The target is a bacterial protein described as a transmembrane protein, and the sequence used here may be just one domain of it. Its binding site is built mostly from helices, with aromatic side chains lying among polar and charged ones.

Target sequence: MNAMENVLTFWFEESAPKQWFEKSAKFDSIVTQRFAGIMERAAKGELAYWRVSIRGRLAEIIILDQFSRNIWRDTPKAFAQDNMALVLAQEAIKQTDYNLLTLSQRKFILMPFMHSESSFIHQQAVELFRGLGDDSTLNYEMQHKAIIDRFGRYPHRNEILRRQSTQDEITFLQQPNSSF

The starting design is a helical minibinder of 76 residues: SLSEEEREKDVAFDLFAAMNAVASGSAPDSEANLERFLESYLDRGVSVETVRRIAAESEELGAIIRRALERVLRRR

Predicted structure:
């Protein structure tokens, strides 16, 4: 099985939504051990040849957007590939075979839009998530957009990125259940 | 058409994302949103047993689903 298919099998068959959404040092270690090498190649743009298929585009986006967060959790490097993943997602949604992906797969194509700190991008993201036809995921994007509309960034990233929080952001972060 | 396994993963995706939103308190109406989505999935034929199995995967977040599921079931 080639590296592209190993990524997809790991994420969609060997992993489940619990692993996708819950923080786990054990899961992070597995991702690091298996995929740190391909992550380094993805970060250098060396995987362009995967983009001949929508599955290859999906795998590249998952590496850049998701594995970076597992491998470099709680460091600035967790977010360092977000713009590359976003640009790749912008191209992936234009492909005629994008609609052949499962709903879960399309959600992961769109996650780089949700992770953006650009209010302009979130205007597009809302429509893309609406197009999935899944109200829960649309509401999840709308919650993210509301934070970006309010602050222009995700305040929970400020400490990690060594960004000085404003007083409004400090107040927001002190509220119960303010991070996600 | 989705396989049964992939359909269950889509339900789990939505539920874990919604549970995380409730646990984080990131937006008003997070609990109402979770109940609305549970009701929608039950209406589309997702079994109560499937929802309970998903909830059982996480001790921390599963309690959130179970409470919301109980409220939905009382209204039906």
């Amino acid at each position: 099985m080639n590296a592209m298919e190993n990524v997809l099998t790991f994420w969609f068959e060997e992993s489940a939504p619990k692993q996708w959404f819950e923080k786990s040092a054990k899961f992070d270690s597995i991702v690091t051990q298996r995929f740190a090498g391909i992550m380094e190649r993805a970060a250098k743009g060396e995987l362009a040849y995967w983009r001949v298929s929508i599955r290859g585009r999906l795998a590249e986006i998952i590496i850049l957007d998701q594995f970076s967060r597992n491998i470099w959790r709680d460091t600035p490097k967790a977010f360092a590939q977000d713009n590359m993943a976003l640009v790749l997602a912008q191209e992936a949604i234009k492909q005629t075979d994008y609609n052949l992906l499962t709903l879960s797969q399309r959600k992961f194509i769109l996650m780089p839009f949700m992770h953006s700190e650009s209010s302009f991008i979130h205007q597009q993201a809302v429509e893309l998530f609406r197009g999935l036809g899944d109200d829960s995921t649309l509401n999840y994007e709308m919650q993210h957009k509301a934070i970006i509309d309010r602050f222009g960034r995700y305040p929970h990233r400020n400490e990690i990125l060594r960004r000085q929080s404003t007083q409004d952001e400090i107040t927001f972060l002190q509220q119960p259940n303010s991070s996600f | 058409s989705l396989s049964e396994e992939e359909r269950e993963k889509d339900v789990a995706f939505d539920l874990f994302a919604a549970m995380n939103a409730v646990a984080s308190g990131s937006a008003p109406d997070s609990e109402a949103n979770l109940e609305r989505f549970l009701e929608s999935y039950l209406d589309r034929g997702v079994s109560v047993e499937t929802v309970r199995r998903i909830a059982a995967e996480s001790e921390e977040l599963g309690a959130i689903i179970r409470r919301a599921l109980e409220r939905v079931l009382r209204r039906r």

Each trial mutates the current lead, meaning the best binder so far. The structures and binding effects may be plausible, but all are computed rather than measured.

## Trial 1: Position 16

The first mutation puts isoleucine in place of Phe16, which sits in the binder's first helix against target Pro17, Lys18 and Phe21. Predicted binding is reduced, and the starting design stays. The variant cannot be placed reliably on the target, so it is only a guess that this patch prefers a flat ring.

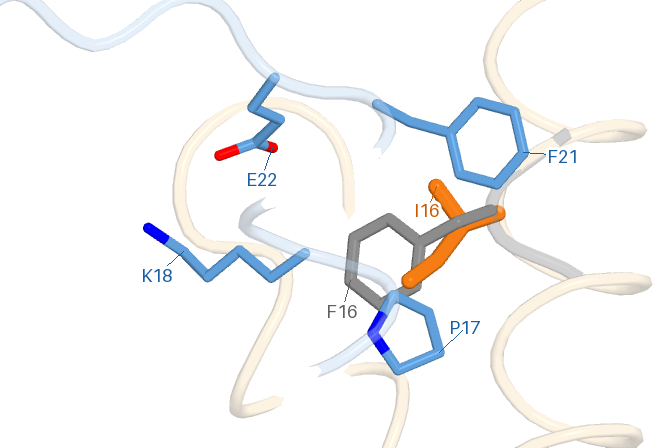
Isoleucine (orange) in place of Phe16 (gray), overlaid on the earlier pose beside target Pro17, Lys18, Phe21 and Glu22 (blue). Throughout, dashed lines are the polar contacts of just the one model drawn; the text goes by what most predictions agree on, which may be fewer bonds.

## Trial 2: Positions 10 and 26

Asparagine in place of Asp10 comes with phenylalanine in place of Ser26. Asp10, in the first helix, touches target Leu103 and hydrogen-bonds to Ser104; Ser26, in a loop, bonds to target Gln143 and touches Phe180. The predicted gain is large, and both mutations are kept.

The binder shifts, with Asn10 still against target Leu103 and the new ring among target His144, Ile147, Tyr154 and His156. Burying that ring plausibly helps, though neither mutation is tested alone.

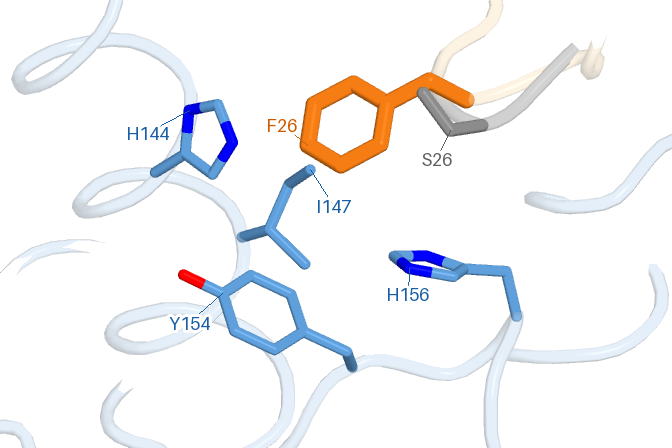
Phenylalanine in place of Ser26 by target His144, Ile147, Tyr154 and His156, with the old binder overlaid on the new pose.

## Trial 3: Positions 2 and 21

Next come methionine in place of Leu2, in the opening loop, and leucine in place of Ala21, in the first helix. Neither old residue touches the target consistently. Predicted binding is improved, making this the current lead. Met2 reaches target Leu103, while Leu21 meets target Tyr140, Gln143 and His144. Either added contact could be responsible.

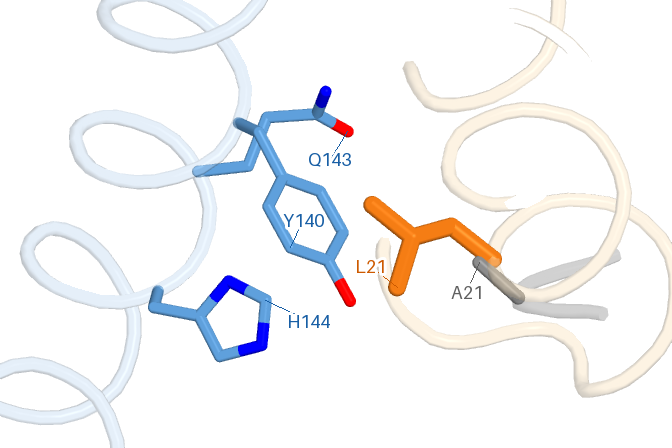
Leucine in place of Ala21, with target Tyr140, Gln143 and His144.

## Trial 4: Position 17

Phenylalanine goes in place of Ala17, a first-helix residue resting on target Phe21 and Tyr140. Predicted binding is essentially unchanged, so alanine stays. The ring additionally reaches target Met111, Met114 and His144, but binder Met2 and Asn10 let go of target Leu103. The gains and losses may cancel.

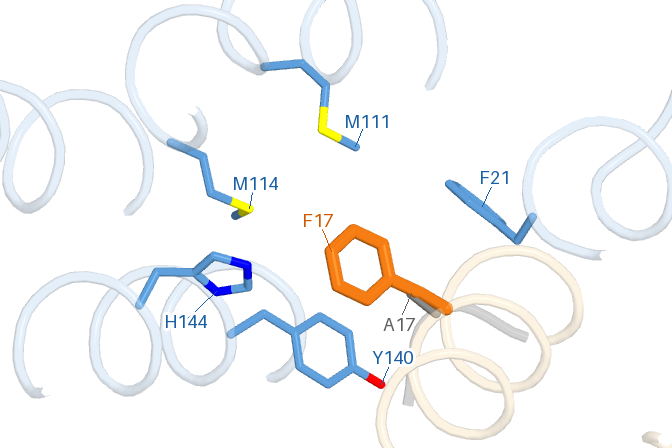
Phenylalanine in place of Ala17, among target Phe21, Met111, Met114, Tyr140 and His144.

## Trial 5: Position 37

The second helix receives alanine in place of Phe37, which leans on target Ser136. This variant is predicted to bind more tightly and becomes the current lead. Alanine only grazes that serine, but binder Tyr41 gains a hydrogen bond, and binder Arg44 a salt bridge, to target Asp134. Removing the ring may let the helix settle into these polar contacts.

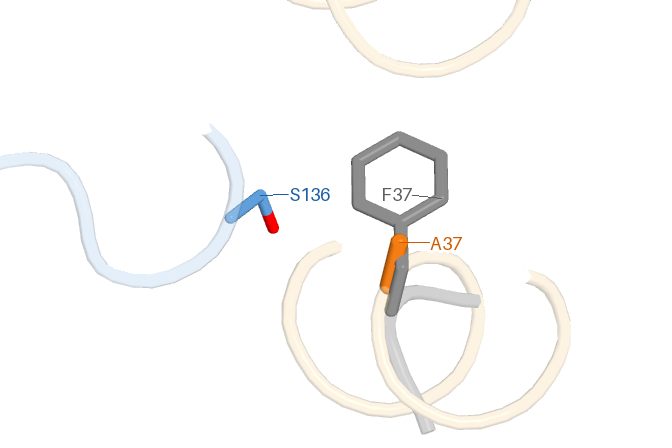
Alanine in place of Phe37, beside target Ser136.

## Trial 6: Position 19

This trial puts alanine in place of Met19, a first-helix residue with no lasting target contact. Predicted binding is greatly improved, and the mutation is carried forward.

Alanine also stays clear of the target. Elsewhere, binder Glu6 gains hydrogen bonds to target Ser104 as binder Asn10 loses one, and binder Glu60 no longer sits near the like charge of target Glu22. The effect seems indirect, perhaps through how the helices fit together.

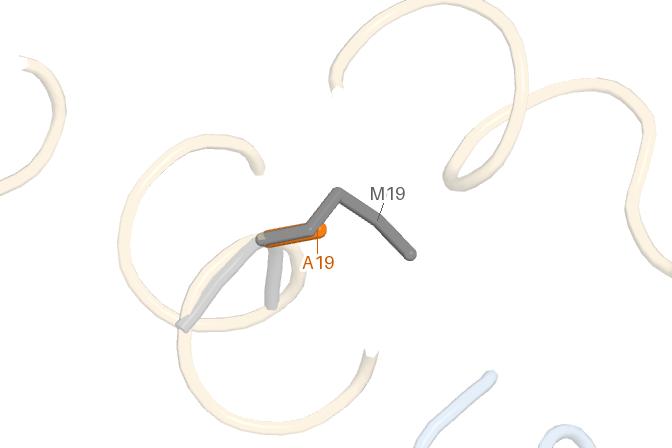
Alanine in place of Met19, with no target residue near enough to draw.

## Trial 7: Positions 17 and 21

Valine in place of Ala17 is paired with glutamine in place of Leu21. The alanine touches target Phe21 and Tyr140, and the leucine target Tyr140 and His144. A large predicted loss follows, and both are dropped. Valine keeps alanine's partners, while glutamine only brushes the target. Lost hydrophobic packing or valine's poor fit to helices could each contribute.

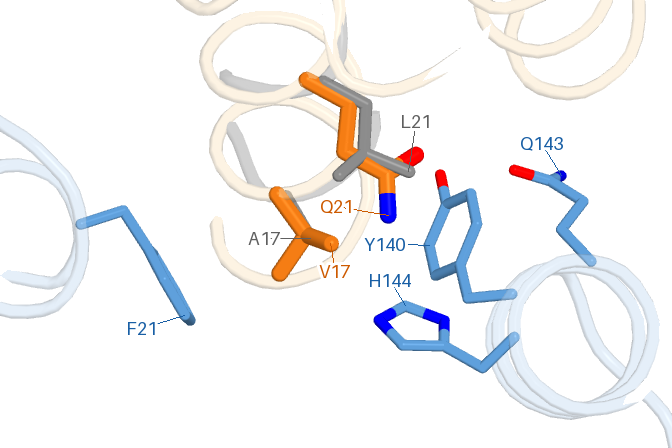
Valine in place of Ala17 and glutamine in place of Leu21, near target Phe21, Tyr140, Gln143 and His144.

## Trial 8: Position 28

Histidine is tried in place of Pro28, a loop residue lying against target Phe172 and Gln175. The variant is about level by the score, and proline stays. Histidine makes only glancing contact with target Gln175, Pro176 and Asn177, suggesting that close packing here matters little.

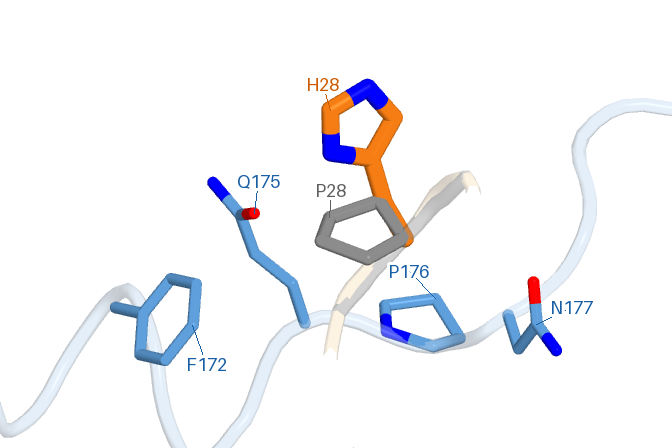
Histidine in place of Pro28, by target Phe172, Gln175, Pro176 and Asn177.

## Trial 9: Position 17

Now leucine goes in place of Ala17, against target Phe21 and Tyr140. The mutation is expected to reduce affinity and is set aside. Leucine touches the same two rings, but binder Leu21 loses target Tyr140, and binder Phe26 its backbone bond to target His156. Since the larger phenylalanine is tolerated, the trouble probably lies in shape more than size.

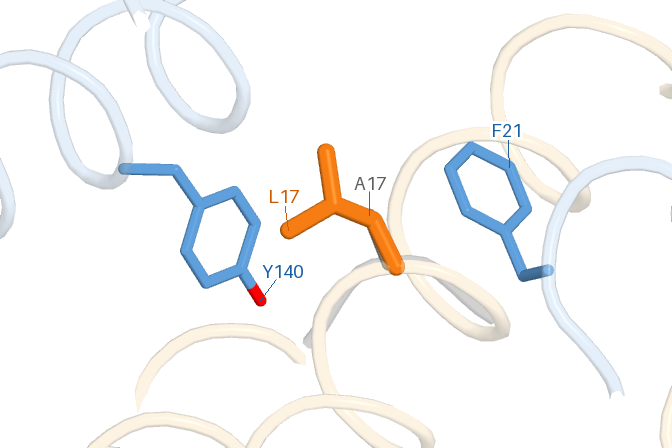
Leucine in place of Ala17, with target Phe21 and Tyr140.

## Trial 10: Positions 6 and 13

The first helix takes valine in place of Glu6 and tyrosine in place of Phe13. Glu6 hydrogen-bonds to target Thr102, Leu103 and Ser104, while Phe13 nestles among target Trp20, Phe21, Lys107 and Phe108. The pair is far inferior by the score, so the current lead stands.

Tyrosine keeps those four partners, but valine has no stable contact. The missing hydrogen bonds are a likely cause, although the added hydroxyl may also cost something.

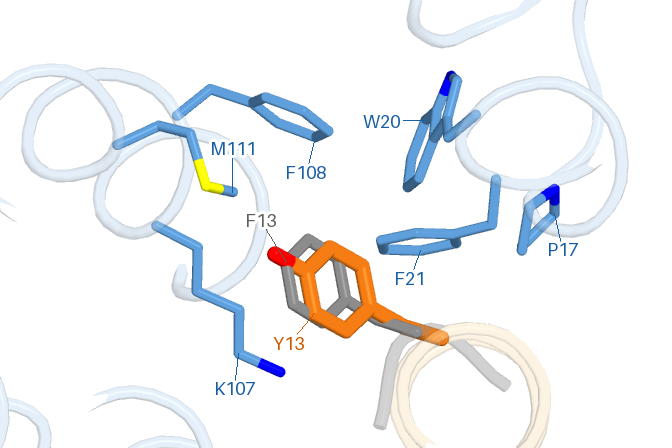
Tyrosine in place of Phe13, amid target residues including Trp20, Phe21, Lys107 and Phe108.

## Trial 11: Positions 16 and 41

Valine in place of Phe16 accompanies proline in place of Tyr41. Phe16 covers target Pro17, Lys18 and Phe21; Tyr41, in the second helix, bonds to target Asp134 and touches Ser136. The variant is predicted to bind more weakly and is not kept. Valine misses target Lys18, and proline loses both of tyrosine's contacts. Proline may also distort the helix, but the two mutations' effects cannot be separated.

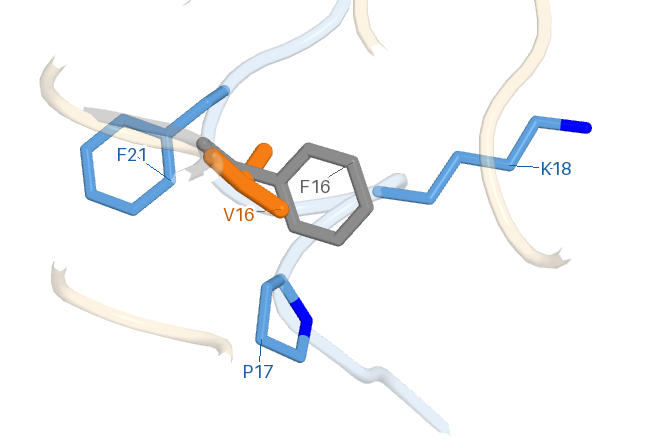
Valine in place of Phe16, by target Pro17, Lys18 and Phe21.

## Trial 12: Position 6

Here tyrosine stands in place of Glu6, which hydrogen-bonds along the target from Thr102 to Ser104. The result is a predicted loss, and glutamate stays. Tyrosine merely rests against target Thr102. Like valine, it makes none of the bonds, which suggests that a carboxylate suits this cluster of hydroxyls and backbone amides.

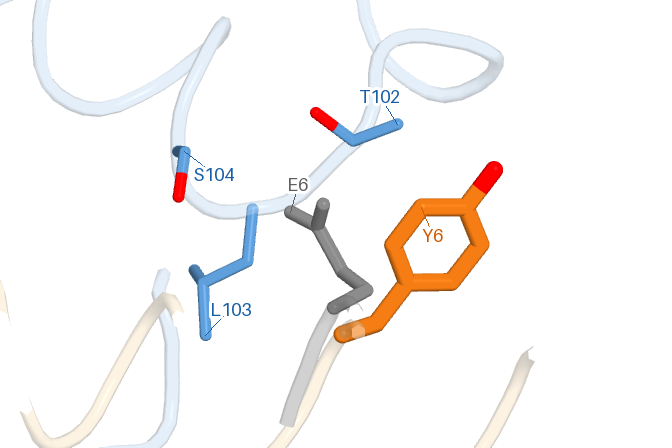
Tyrosine in place of Glu6, alongside target Thr102, Leu103 and Ser104.

## Trial 13: Position 13

Leucine goes in place of Phe13, the ring that meets target Trp20, Phe21, Lys107 and Phe108. Predicted binding is about unchanged, and phenylalanine remains. Leucine keeps the first three partners and trades target Phe108 for Ser104, so hydrophobic bulk may be enough here.

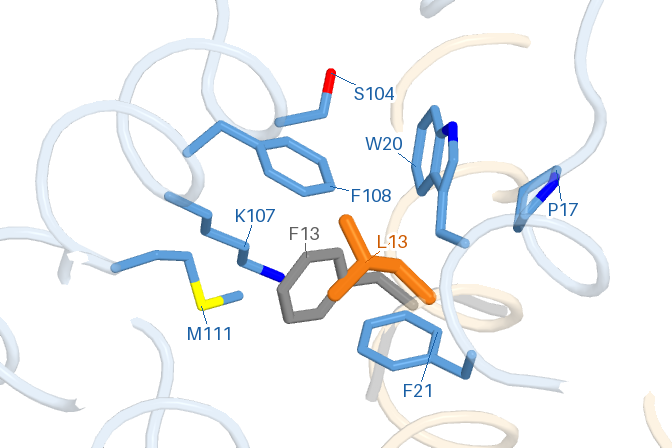
Leucine in place of Phe13, with target residues including Trp20, Phe21, Ser104, Lys107 and Phe108.

## Trial 14: Position 21

This variant has glutamate in place of Leu21, which lies against target Tyr140 and His144. It is inferior by the score, so leucine stays. Glutamate still touches the tyrosine and even hydrogen-bonds to the histidine, but that may not repay the cost of partly burying a charge. The glutamine variant also fits a preference for a nonpolar residue.

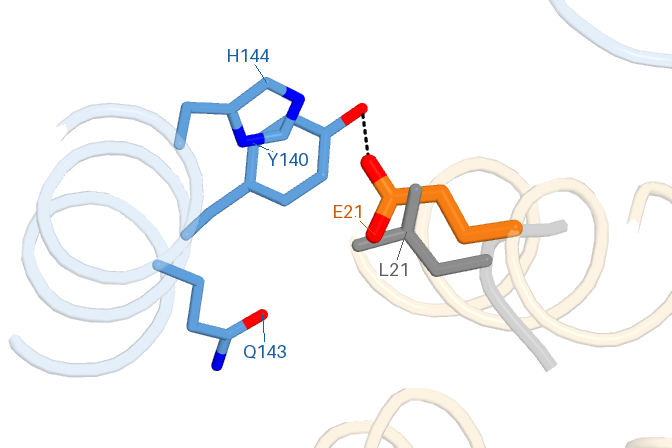
Glutamate in place of Leu21, near target Tyr140, Gln143 and His144.

## Trial 15: Position 61

The fourth helix gets asparagine in place of Leu61, a neighbor of target Phe21 and Glu22. Predicted affinity hardly moves, and the current lead is retained. Asparagine touches only target Glu22, implying that leucine's contact with the ring adds little.

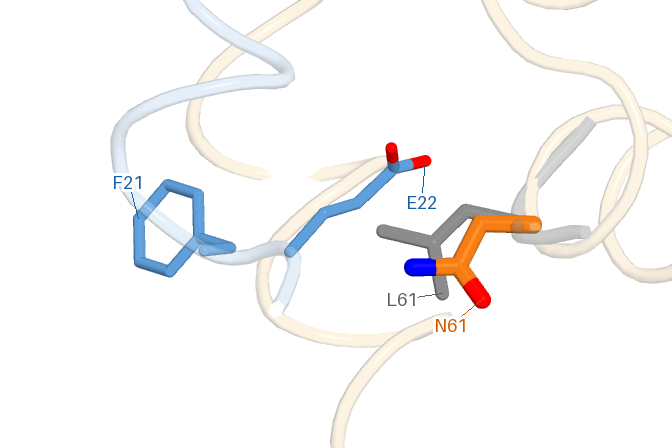
Asparagine in place of Leu61, beside target Phe21 and Glu22.

## Trial 16: Position 12

Isoleucine is put in place of Ala12, where the first helix meets target Pro17. Predicted binding is sharply reduced, and alanine stays. Isoleucine still touches the proline, but binder Lys9, Asn10 and Asp14 lose their packing against target Trp20, Ser104 and Thr137, respectively. The extra bulk probably wedges the helix away.

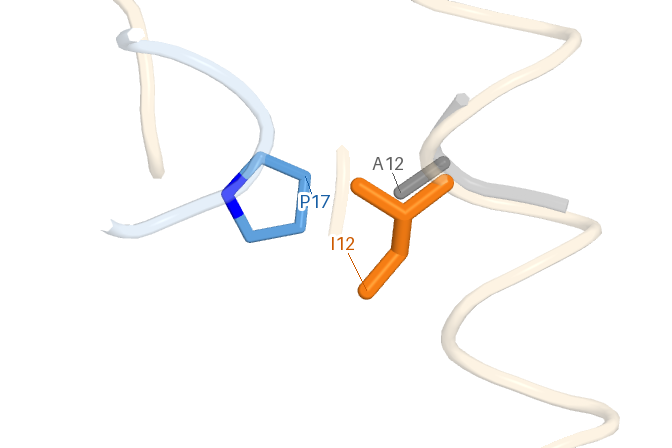
Isoleucine in place of Ala12, next to target Pro17.

## Trial 17: Position 36

Lysine goes in place of Arg36, a second-helix residue that just skims target Asn139. There is no clear predicted gain or loss, so arginine remains. Lysine's contact is equally faint, and keeping the same charge at the rim presumably disturbs little.

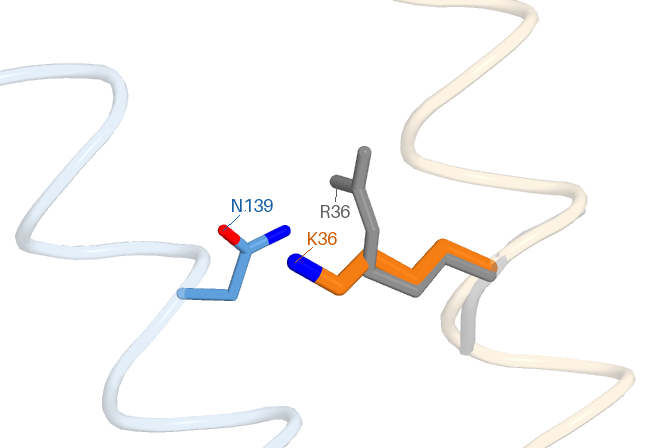
Lysine in place of Arg36, near target Asn139.

## What this target wants

The best design overall comes from trial 6 and is far superior to the start by the score. It carries Met2, Asn10, Ala19, Leu21, Phe26 and Ala37, and its interface is predicted with confidence.

Final sequence: SMSEEEREKNVAFDLFAAANLVASGFAPDSEANLERALESYLDRGVSVETVRRIAAESEELGAIIRRALERVLRRR

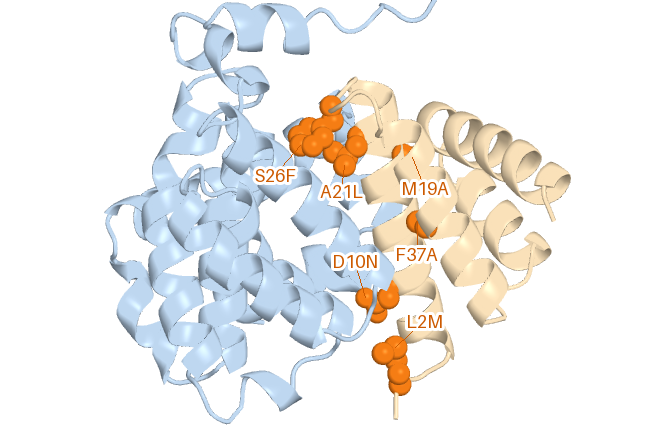
The final complex, with the target pale blue, the binder pale orange and side chains that differ from the start as orange spheres.

The predictions favor a binder whose first helix lays hydrophobic side chains across the target's aromatic residues: phenylalanine or leucine at 13, phenylalanine at 16 and leucine at 21. In the following loop, Phe26, favored jointly with Asn10, fills the patch around target Ile147 and Tyr154. Polar contacts flank this core, with binder Glu6 bonding to target Thr102 through Ser104, binder Asp14 pairing with target Lys107, and binder Tyr41 and Arg44 holding target Asp134.

Small residues matter too. The predictions favor alanine at binder positions 12, 19 and 37, and nothing tried beats it at 17, while positions 28, 36 and 61 each tolerate the one substitution tested. They argue against bulk at 12, branched aliphatic residues at 16 or 17, polar residues at 21, and giving up the hydrogen bonds of Glu6.